Interviewer: The target is a DZIP3-like HEPN domain-containing protein from Malacalcyonacea.

Target sequence: MASSVLEGSEEKIYGFKLMRLIVDGGTEVLRNVFLTIHPGNLHAVLSTHHPTLYSLFKTKKIITQPQWDKLYPSPPTIPNIQEFDITLLVILLRNICGLSPPSTGWNAMPGSTDNSRQANIVRIKLFRNNFFGHVPGTNVSRLDFEVHWVEVGSTLRSLGINQVEIDRLKAEQCGEEEVDREKRME

Starting binder: MSKDAKLTQKEAEKLVDDFLKENGVKGWPDDLSDEQKDELLKKLVAAAGGDPNADLSNASVEEFIFLMNSAGADMDYDYMEKLWYSLQPR

Predicted complex (target, then binder):
């Protein structure tokens, strides 16, 4: 009983930490890649690329209305890159940043030897999709956590995140850990 | 291992298609009213095994996807994300 409860709580903690690394770390590095390519005023960059993004919105239906509203909010609101999620950032990187797709394309896991910027962008999206999709729950075994942590961390480092920050996230105590533990004990 | 899925992607696609046919909706999602969007979202949540009356008005897409998976969905992330954004009220 107690051992089983502790394992469940630990596996939720590993899952939460992996989620934070993928989503928070992934969003940070993709934002930084975008800003490196387009260091100027975000509103001006989006205005320059409006015809491309409008086609993705109206014709191709790749950009949804809520995503469009983040790109082109009603004045006086200006777009804020801190509100862009991984999906929107990848759409921008693929379409207005002059990047060629990896040899495996934008939608398949790149080969292990392809360490290009574009390959690592694809890896981030696929890490998120694989973590959240298809399998109920977010419990992650200790062994799976260590393997995935290295894999995701390597991808983030290749895109410029500091290993010290990755290590800090791994060691950090989390308030959600305490809440989850208490709920499972009930 | 994981429990058997209560709602697969093919089943969700059929549920959506059936809903559109039953309500005479031709243009997905632009021709859905806010009331139809809410009704369809509730049907999807219930089919996945979740609580259709859960208040999702302030949820993020990740929270929605987490709830669906926890309830019993087994669908691609990109599909669930598209459903979520398509069914948000105007």
């Amino acid at each position: 009983m107690a051992s089983s409860v502790l394992e469940g709580s630990e596996e939720k903690i590993y899952g939460f930490k992996l989620m934070r690394l993928i989503v928070d770390g992934g969003t940070e590095v993709l934002r930084n890649v975008f800003l490196t390519i387009h260091p100027g005023n975000l509103h001006a960059v989006l205005s320059t690329h409006h015809p491309t993004l409008y086609s993705l919105f109206k014709t191709k239906k790749i950009i949804t209305q809520p995503q469009w509203d983040k790109l082109y909010p009603s004045p006086p609101t200006i777009p804020n890159i801190q509100e862009f999620d991984i999906t929107l950032l990848v759409i921008l990187l693929r379409n207005i940043c002059g990047l060629s797709p990896p040899s495996t394309g934008w939608n398949a896991m790149p080969g292990s030897t392809d360490n290009s910027r574009q390959a690592n962008i694809v890896r981030i999206k696929l890490f998120r999709n694989n973590f959240f999709g298809h399998v109920p729950g977010t419990n992650v075994s200790r062994l799976d956590f260590e393997v995935h942590w290295v894999e995701v961390g390597s991808t983030l480092r290749s895109l410029g995140i500091n290993q010290v920050e990755i290590d800090r996230l791994k060691a950090e105590q989390c308030g959600e850990e305490e809440v989850d533990r208490e709920k499972r004990m009930e | 291992m994981s429990k058997d899925a209560k709602l697969t992607q093919k089943e969700a696609e059929k549920l959506v298609d059936d809903f559109l046919k039953e309500n005479g909706v031709k243009g997905w999602p632009d021709d859905l009213s806010d009331e139809q969007k809410d009704e369809l979202l509730k049907k999807l949540v219930a089919a996945a095994g979740g609580d259709p009356n859960a208040d999702l008005s302030n949820a993020s897409v990740e929270e929605f996807i987490f709830l669906m998976n926890s309830a019993g969905a087994d669908m691609d992330y990109d599909y669930m994300e598209k459903l979520w954004y398509s069914l948000q009220p105007r």

Designer: Every structure and binding outcome here comes from prediction, not measurement.

Interviewer: What does Asn69Lys/Asp78Ala/Glu81Arg do to the starting binder, our reference?

Designer: The original residues hydrogen-bond to the target's Phe132 backbone, Asn129 and Thr87, respectively. Predicted binding is greatly reduced, and no reliable pose emerges. Losing those bonds may matter, but the replacements' effects cannot be separated.

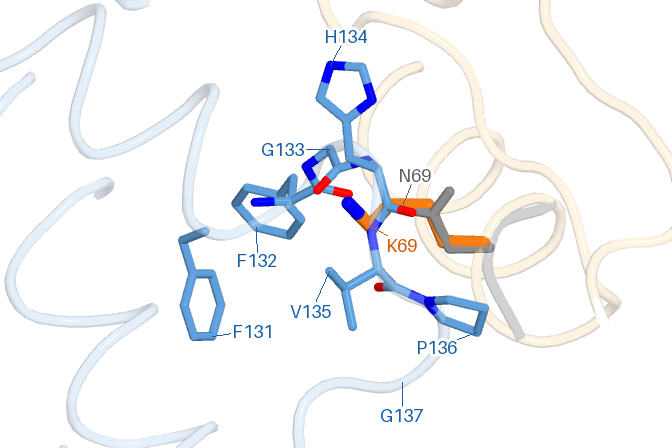
Asn69Lys is overlaid on the reference pose near target Phe132, with the old side chain gray, the new orange and target residues blue. These views use one predicted model apiece and draw its polar contacts as dashes; the description keeps to bonds found in a majority of the models.

Interviewer: What about Ser2Lys?

Designer: This loop serine has no steady target contact. Predicted binding is essentially unchanged, so the reference stays. Lysine finds no lasting partner either, although the pose shifts.

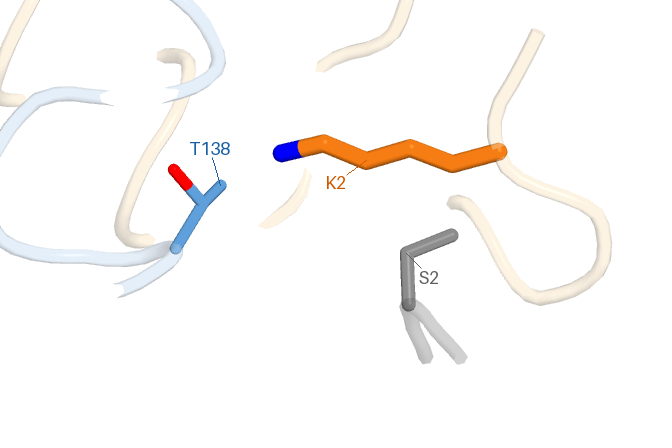
Ser2Lys appears near target Thr138, with the old binder overlaid on the new pose.

Interviewer: And Ala73Val/Lys82Ser/Tyr85Leu?

Designer: The loop alanine grazes target His134. In helix 4, the lysine and tyrosine rest against target Thr64, and the tyrosine also meets Pro66 and hydrogen-bonds to Asp85. Predicted binding is much weaker. Without a dependable pose, the cause is unclear.

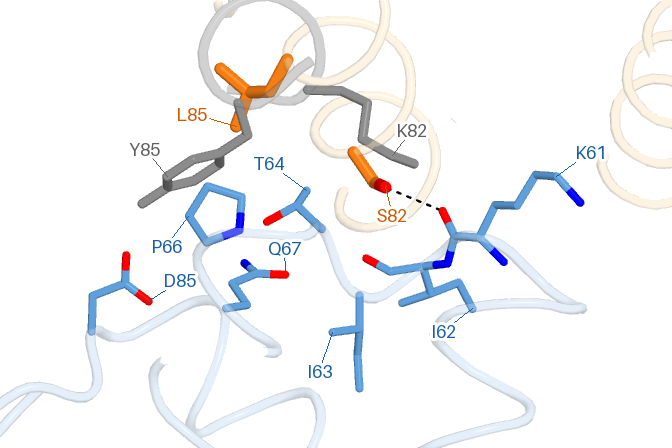
Tyr85Leu and Lys82Ser appear with target Thr64, Pro66 and Asp85.

Interviewer: How does Lys3Phe/Ala73Phe/Glu81Tyr fare?

Designer: The lysine has no stable partner, the alanine brushes target His134, and the glutamate bonds to target Thr87. Predicted binding is sharply reduced, with placement uncertain. Bulky rings may crowd the interface.

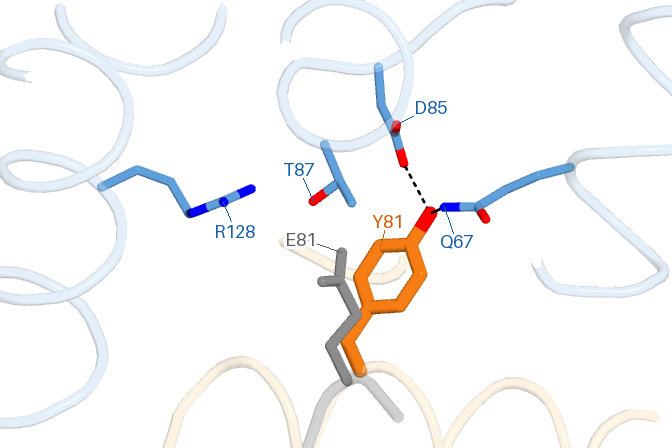
Glu81Tyr is shown with target Asp85, Thr87 and Arg128.

Interviewer: What happens with Asn69Arg alone?

Designer: This helix 3 asparagine bonds to the target's Phe132 backbone. Predicted binding stays about the same, and the variant is set aside. Arginine keeps that bond and adds one to the backbone of target Val135, perhaps offset by binder Asp74 losing target His134.

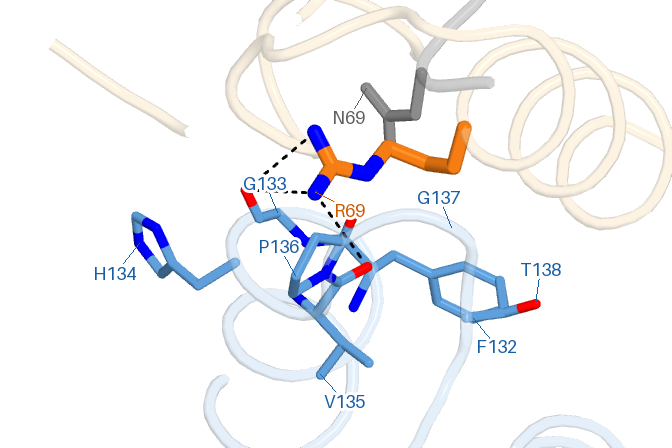
Asn69Arg is shown with target Phe132, Gly133 and Val135.

Interviewer: And Tyr85Ser?

Designer: The tyrosine contacts target Thr64, Pro66 and Asp85. Predicted binding is roughly unchanged, and the reference stands. Serine retains only the Thr64 contact, suggesting the ring is dispensable here.

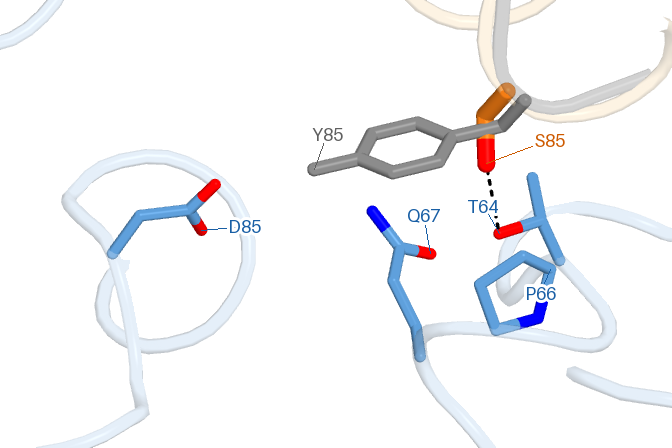
Tyr85Ser appears with target Thr64, Pro66 and Asp85.

Interviewer: What about Lys3Leu/Glu81Asp/Tyr85Asn?

Designer: The lysine lacks steady contacts, while the glutamate and tyrosine bond to target Thr87 and Asp85, respectively. Predicted binding is weaker, with no trustworthy pose. Aspartate keeps the charge but may be too short to reach Thr87.

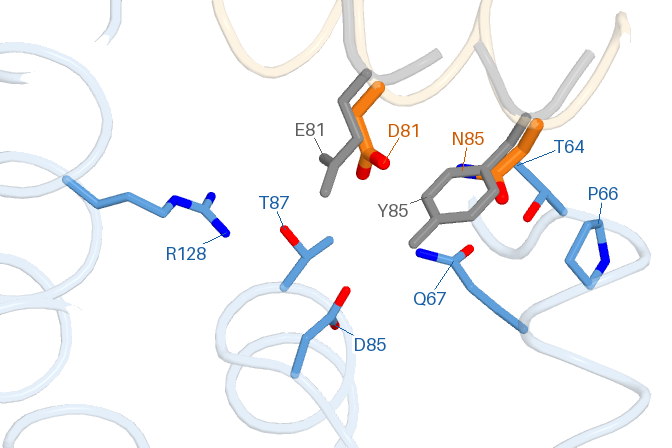
Tyr85Asn and Glu81Asp are overlaid on the reference pose near target Asp85 and Thr87.

Interviewer: And Asn69Lys/Asp76Tyr/Tyr77Val?

Designer: The asparagine bonds to target Phe132 and the loop aspartate to His134, while the helix 4 tyrosine lies against target Arg128, Asn129 and Phe132. This variant's predicted binding is far weaker, its placement unresolved. Removing the ring at 77 is one plausible cause.

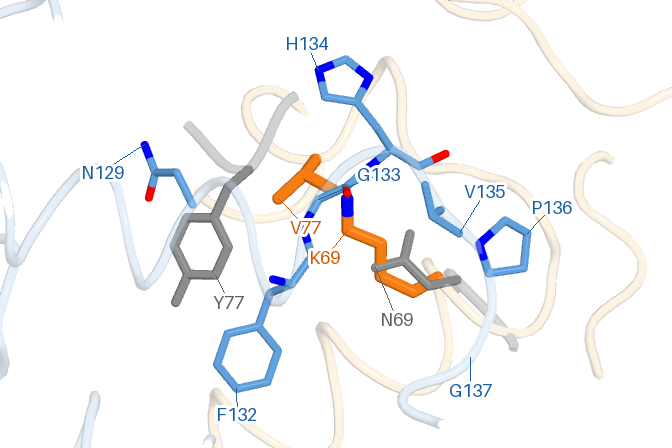
Asn69Lys and Tyr77Val are overlaid on the reference pose near target Asn129 and Phe132.

Interviewer: What does Glu62Tyr do?

Designer: This helix 3 glutamate sits near target Asp85, another negative charge. Predicted binding is greatly improved, making this the reference. The pose shifts, and tyrosine settles against target Val23, Arg128 and Phe132, although binder Asp74 loses target His134. The gain probably comes from trading charge repulsion for aromatic packing.

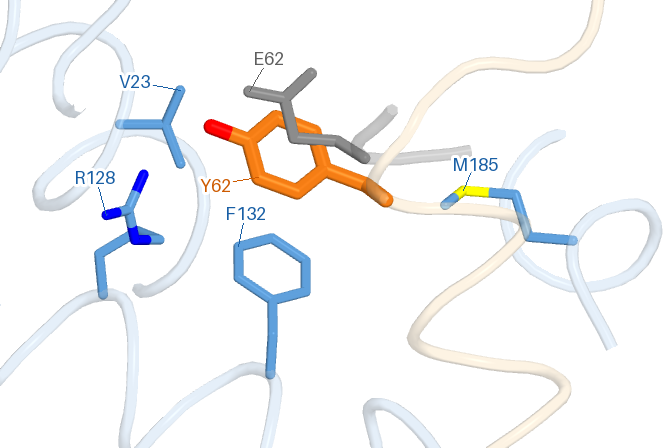
Glu62Tyr is shown with target Val23, Arg128 and Phe132.

Interviewer: From there, what about Asp30Ser/Phe66Tyr/Asn69Gln?

Designer: The loop aspartate grazes target Lys61. In helix 3, the phenylalanine meets target Pro136, Gly137 and Glu186, and the asparagine bonds to the target backbone at Phe132 and Gly133. Predicted binding is greatly reduced. Serine has no steady partner, tyrosine moves to target Thr138, and glutamine holds only Phe132. A poorer fit along this stretch may be responsible.

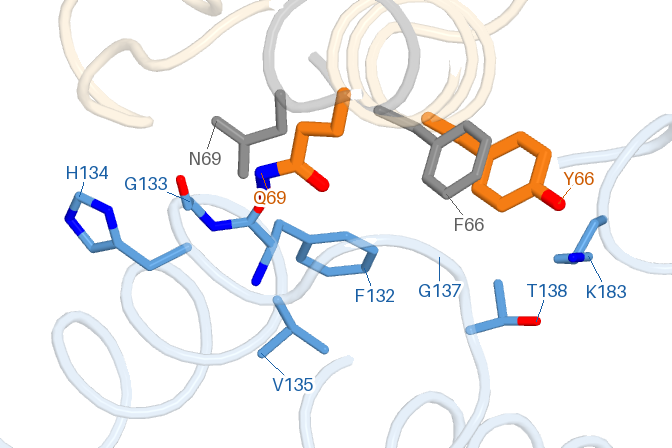
Asn69Gln and Phe66Tyr appear with target Phe132, Gly133 and Thr138.

Interviewer: And Phe66Ile/Tyr77Phe/Glu81Thr?

Designer: The phenylalanine lies against target Pro136, Gly137 and Glu186. The tyrosine hydrogen-bonds to target Arg128, while the glutamate forms a salt bridge with it and bonds to Thr87. Predicted binding is much weaker, without a reliable pose. Short, neutral threonine cannot make that bridge, a possible explanation.

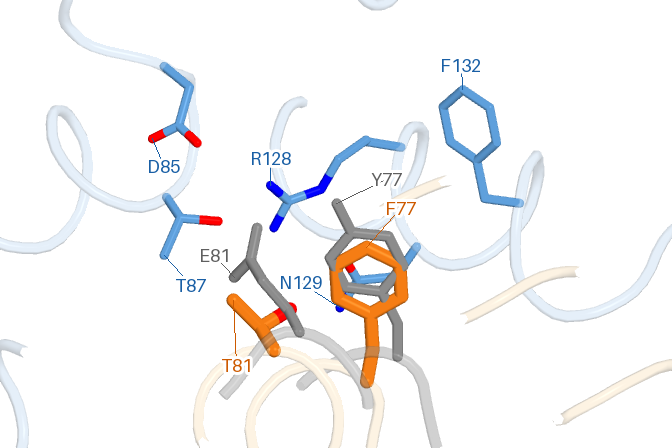
Tyr77Phe and Glu81Thr appear with target Thr87, Arg128 and Phe132.

Interviewer: How does Leu15Ile/Tyr77Phe/Ser86Glu compare?

Designer: The helix 1 leucine has no steady target contact, the tyrosine covers target Arg128, Asn129 and Phe132, and the helix 4 serine skims target Thr64. Predicted binding is stronger, and all three replacements enter the reference. Phenylalanine keeps the packing without the hydrogen bond, and the others gain nothing, so the contacts do not explain the improvement.

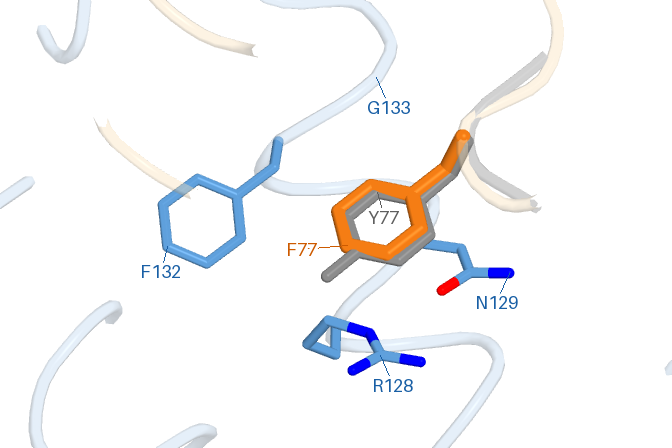
Tyr77Phe is shown with target Arg128, Asn129 and Phe132.

Interviewer: What about Phe77Ala?

Designer: The ring rests on target Arg128, Asn129 and Phe132. Removing it sharply reduces predicted binding and leaves the pose uncertain. Alanine's methyl group is probably too small to cover that surface.

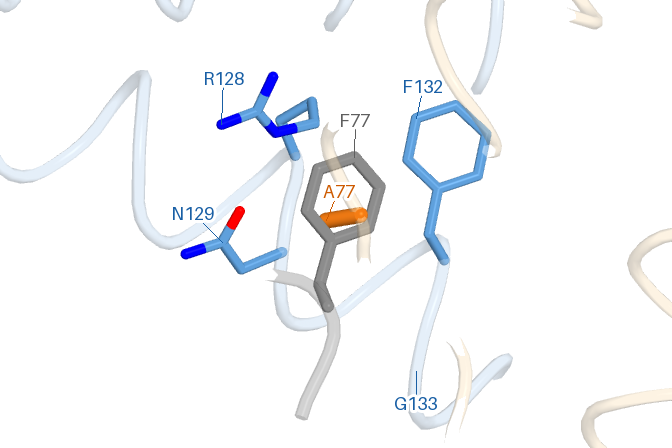
Phe77Ala appears with target Arg128, Asn129 and Phe132.

Interviewer: And Phe66Met/Tyr85Ile/Arg90Lys?

Designer: On the target, the phenylalanine touches Gly137, the tyrosine Thr64, Pro66 and Asp85, and the terminal arginine Gln65. Predicted binding is far weaker. Methionine reaches target Phe132 and Thr138, isoleucine keeps the packing but loses the Asp85 bond, and lysine lets go of Gln65. These losses may add up, though none is isolated here.

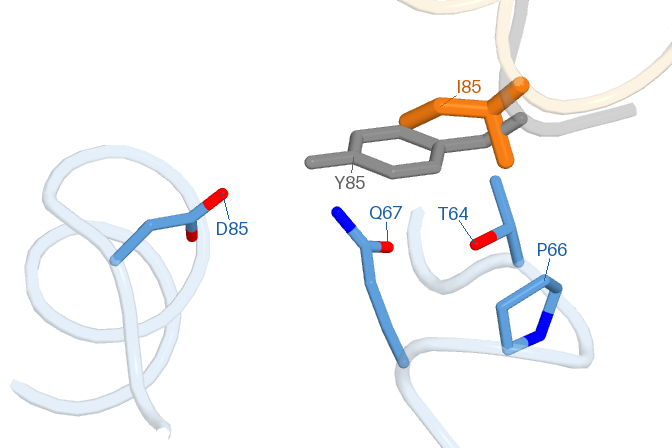
Tyr85Ile is shown with target Thr64, Pro66 and Asp85.

Interviewer: What happens with Tyr62Arg/Phe66Leu/Asn69Pro?

Designer: The tyrosine lies against target Arg128 and Phe132, the phenylalanine meets Gly137, and the asparagine bonds to Phe132's backbone. Predicted binding is greatly reduced, with no dependable placement. The new arginine may repel Arg128, while proline cannot donate that hydrogen bond and may distort helix 3.

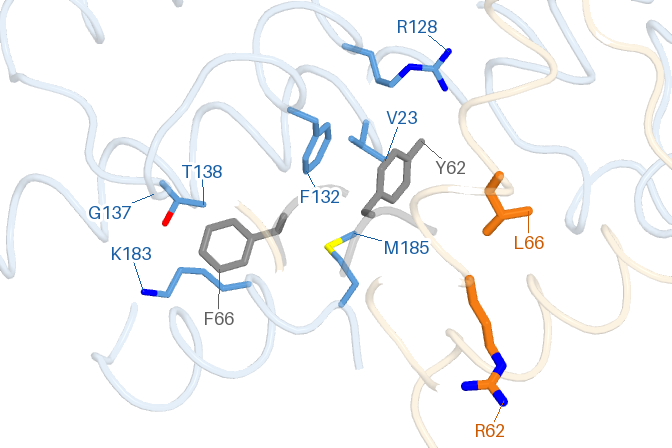
Tyr62Arg and Phe66Leu are overlaid on the reference pose near target Arg128, Phe132 and Gly137.

Interviewer: And Tyr62Gln/Glu63Asp/Lys82Gln?

Designer: The tyrosine covers target Arg128 and Phe132, the neighboring glutamate brushes target Lys183, Arg184 and Glu186, and the lysine bonds to target Lys61's backbone. The variant has much weaker predicted binding and an unresolved pose. Losing the ring at 62 plausibly contributes.

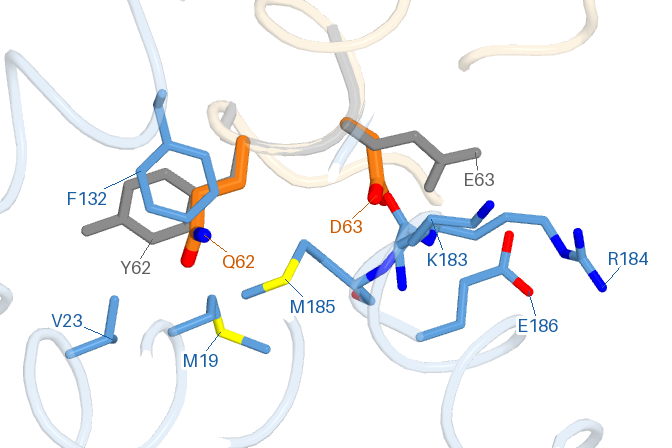
Tyr62Gln and Glu63Asp are overlaid on the reference pose near target Phe132 and Arg184.

Interviewer: What about Trp28Ser/Phe66Ile/Lys82Trp?

Designer: The loop tryptophan has no lasting target contact, the phenylalanine touches target Gly137, and the lysine bonds to target Lys61. Predicted binding is improved, and this becomes the reference. Isoleucine nestles against target Phe132 and Met185, the new tryptophan only skims target Lys61 and Thr64, and serine finds no steady partner. Hydrophobic packing at 66 may help, but the gain belongs to the combination.

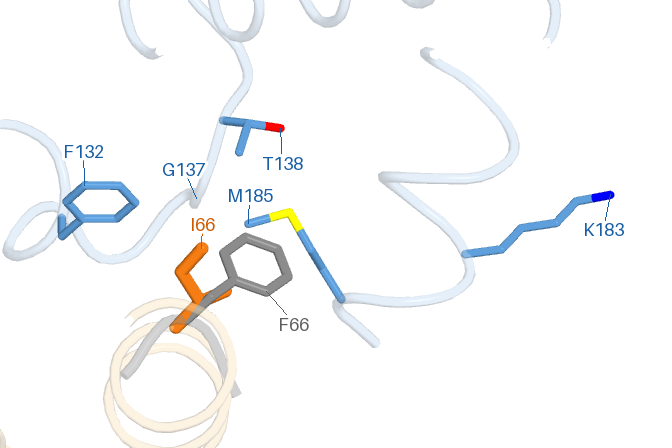
Phe66Ile appears with target Phe132, Gly137 and Met185.

Interviewer: And Ile65Glu?

Designer: This helix 3 isoleucine only grazes target Phe132. Predicted binding is far weaker, with no reliable pose. So light a contact hardly explains that. A charge may be costly beside the hydrophobic patch, or may disturb the binder's own packing.

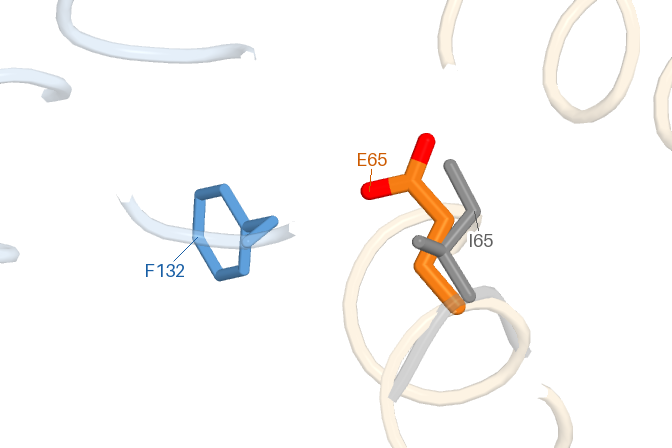
Ile65Glu is overlaid on the reference pose beside target Phe132.

Interviewer: Which design is best overall?

Designer: The one carrying Leu15Ile/Trp28Ser/Glu62Tyr/Phe66Ile/Tyr77Phe/Lys82Trp/Ser86Glu. Its predicted binding is much stronger than the starting binder's, and its interface is confidently modelled.

Its sequence is: MSKDAKLTQKEAEKIVDDFLKENGVKGSPDDLSDEQKDELLKKLVAAAGGDPNADLSNASVYEFIILMNSAGADMDFDYMEWLWYELQPR

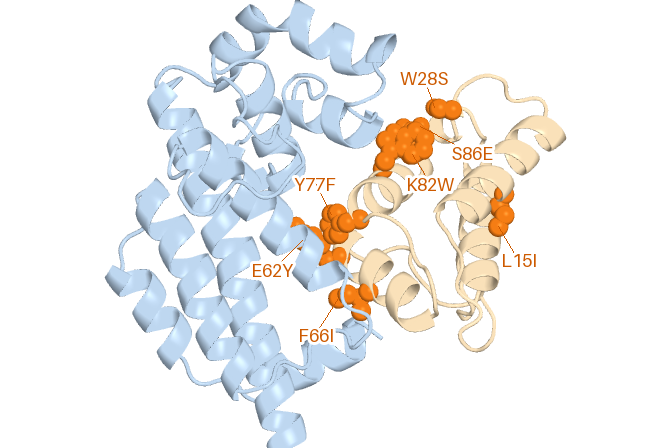
The final complex shows the target in pale blue and the binder in pale orange, with side chains changed from the start as orange spheres.

Interviewer: What does this target want from a binder?

Designer: The predictions favor hydrophobic packing around target Phe132 and along Arg128. The clearest evidence is for aromatic rings at binder positions 62 and 77, with no hydroxyl needed at 77. Isoleucine at 66 extends that patch to target Met185, though its contribution is never isolated.

Polar contacts surround the patch. Binder Asn69 bonds to the target's Phe132 backbone, a role arginine can also fill. Binder Asp78 pairs with target Lys125 and Asn129, and binder Glu81 with target Arg128 and Thr87. Keeping both acids appears favorable, though that rests on combined replacements. Binder Tyr85 contacts the target too, but serine does about as well in the starting design.

The predictions argue against a charge at 62, glutamate at 65 and a small side chain at 77, and less directly against proline at 69.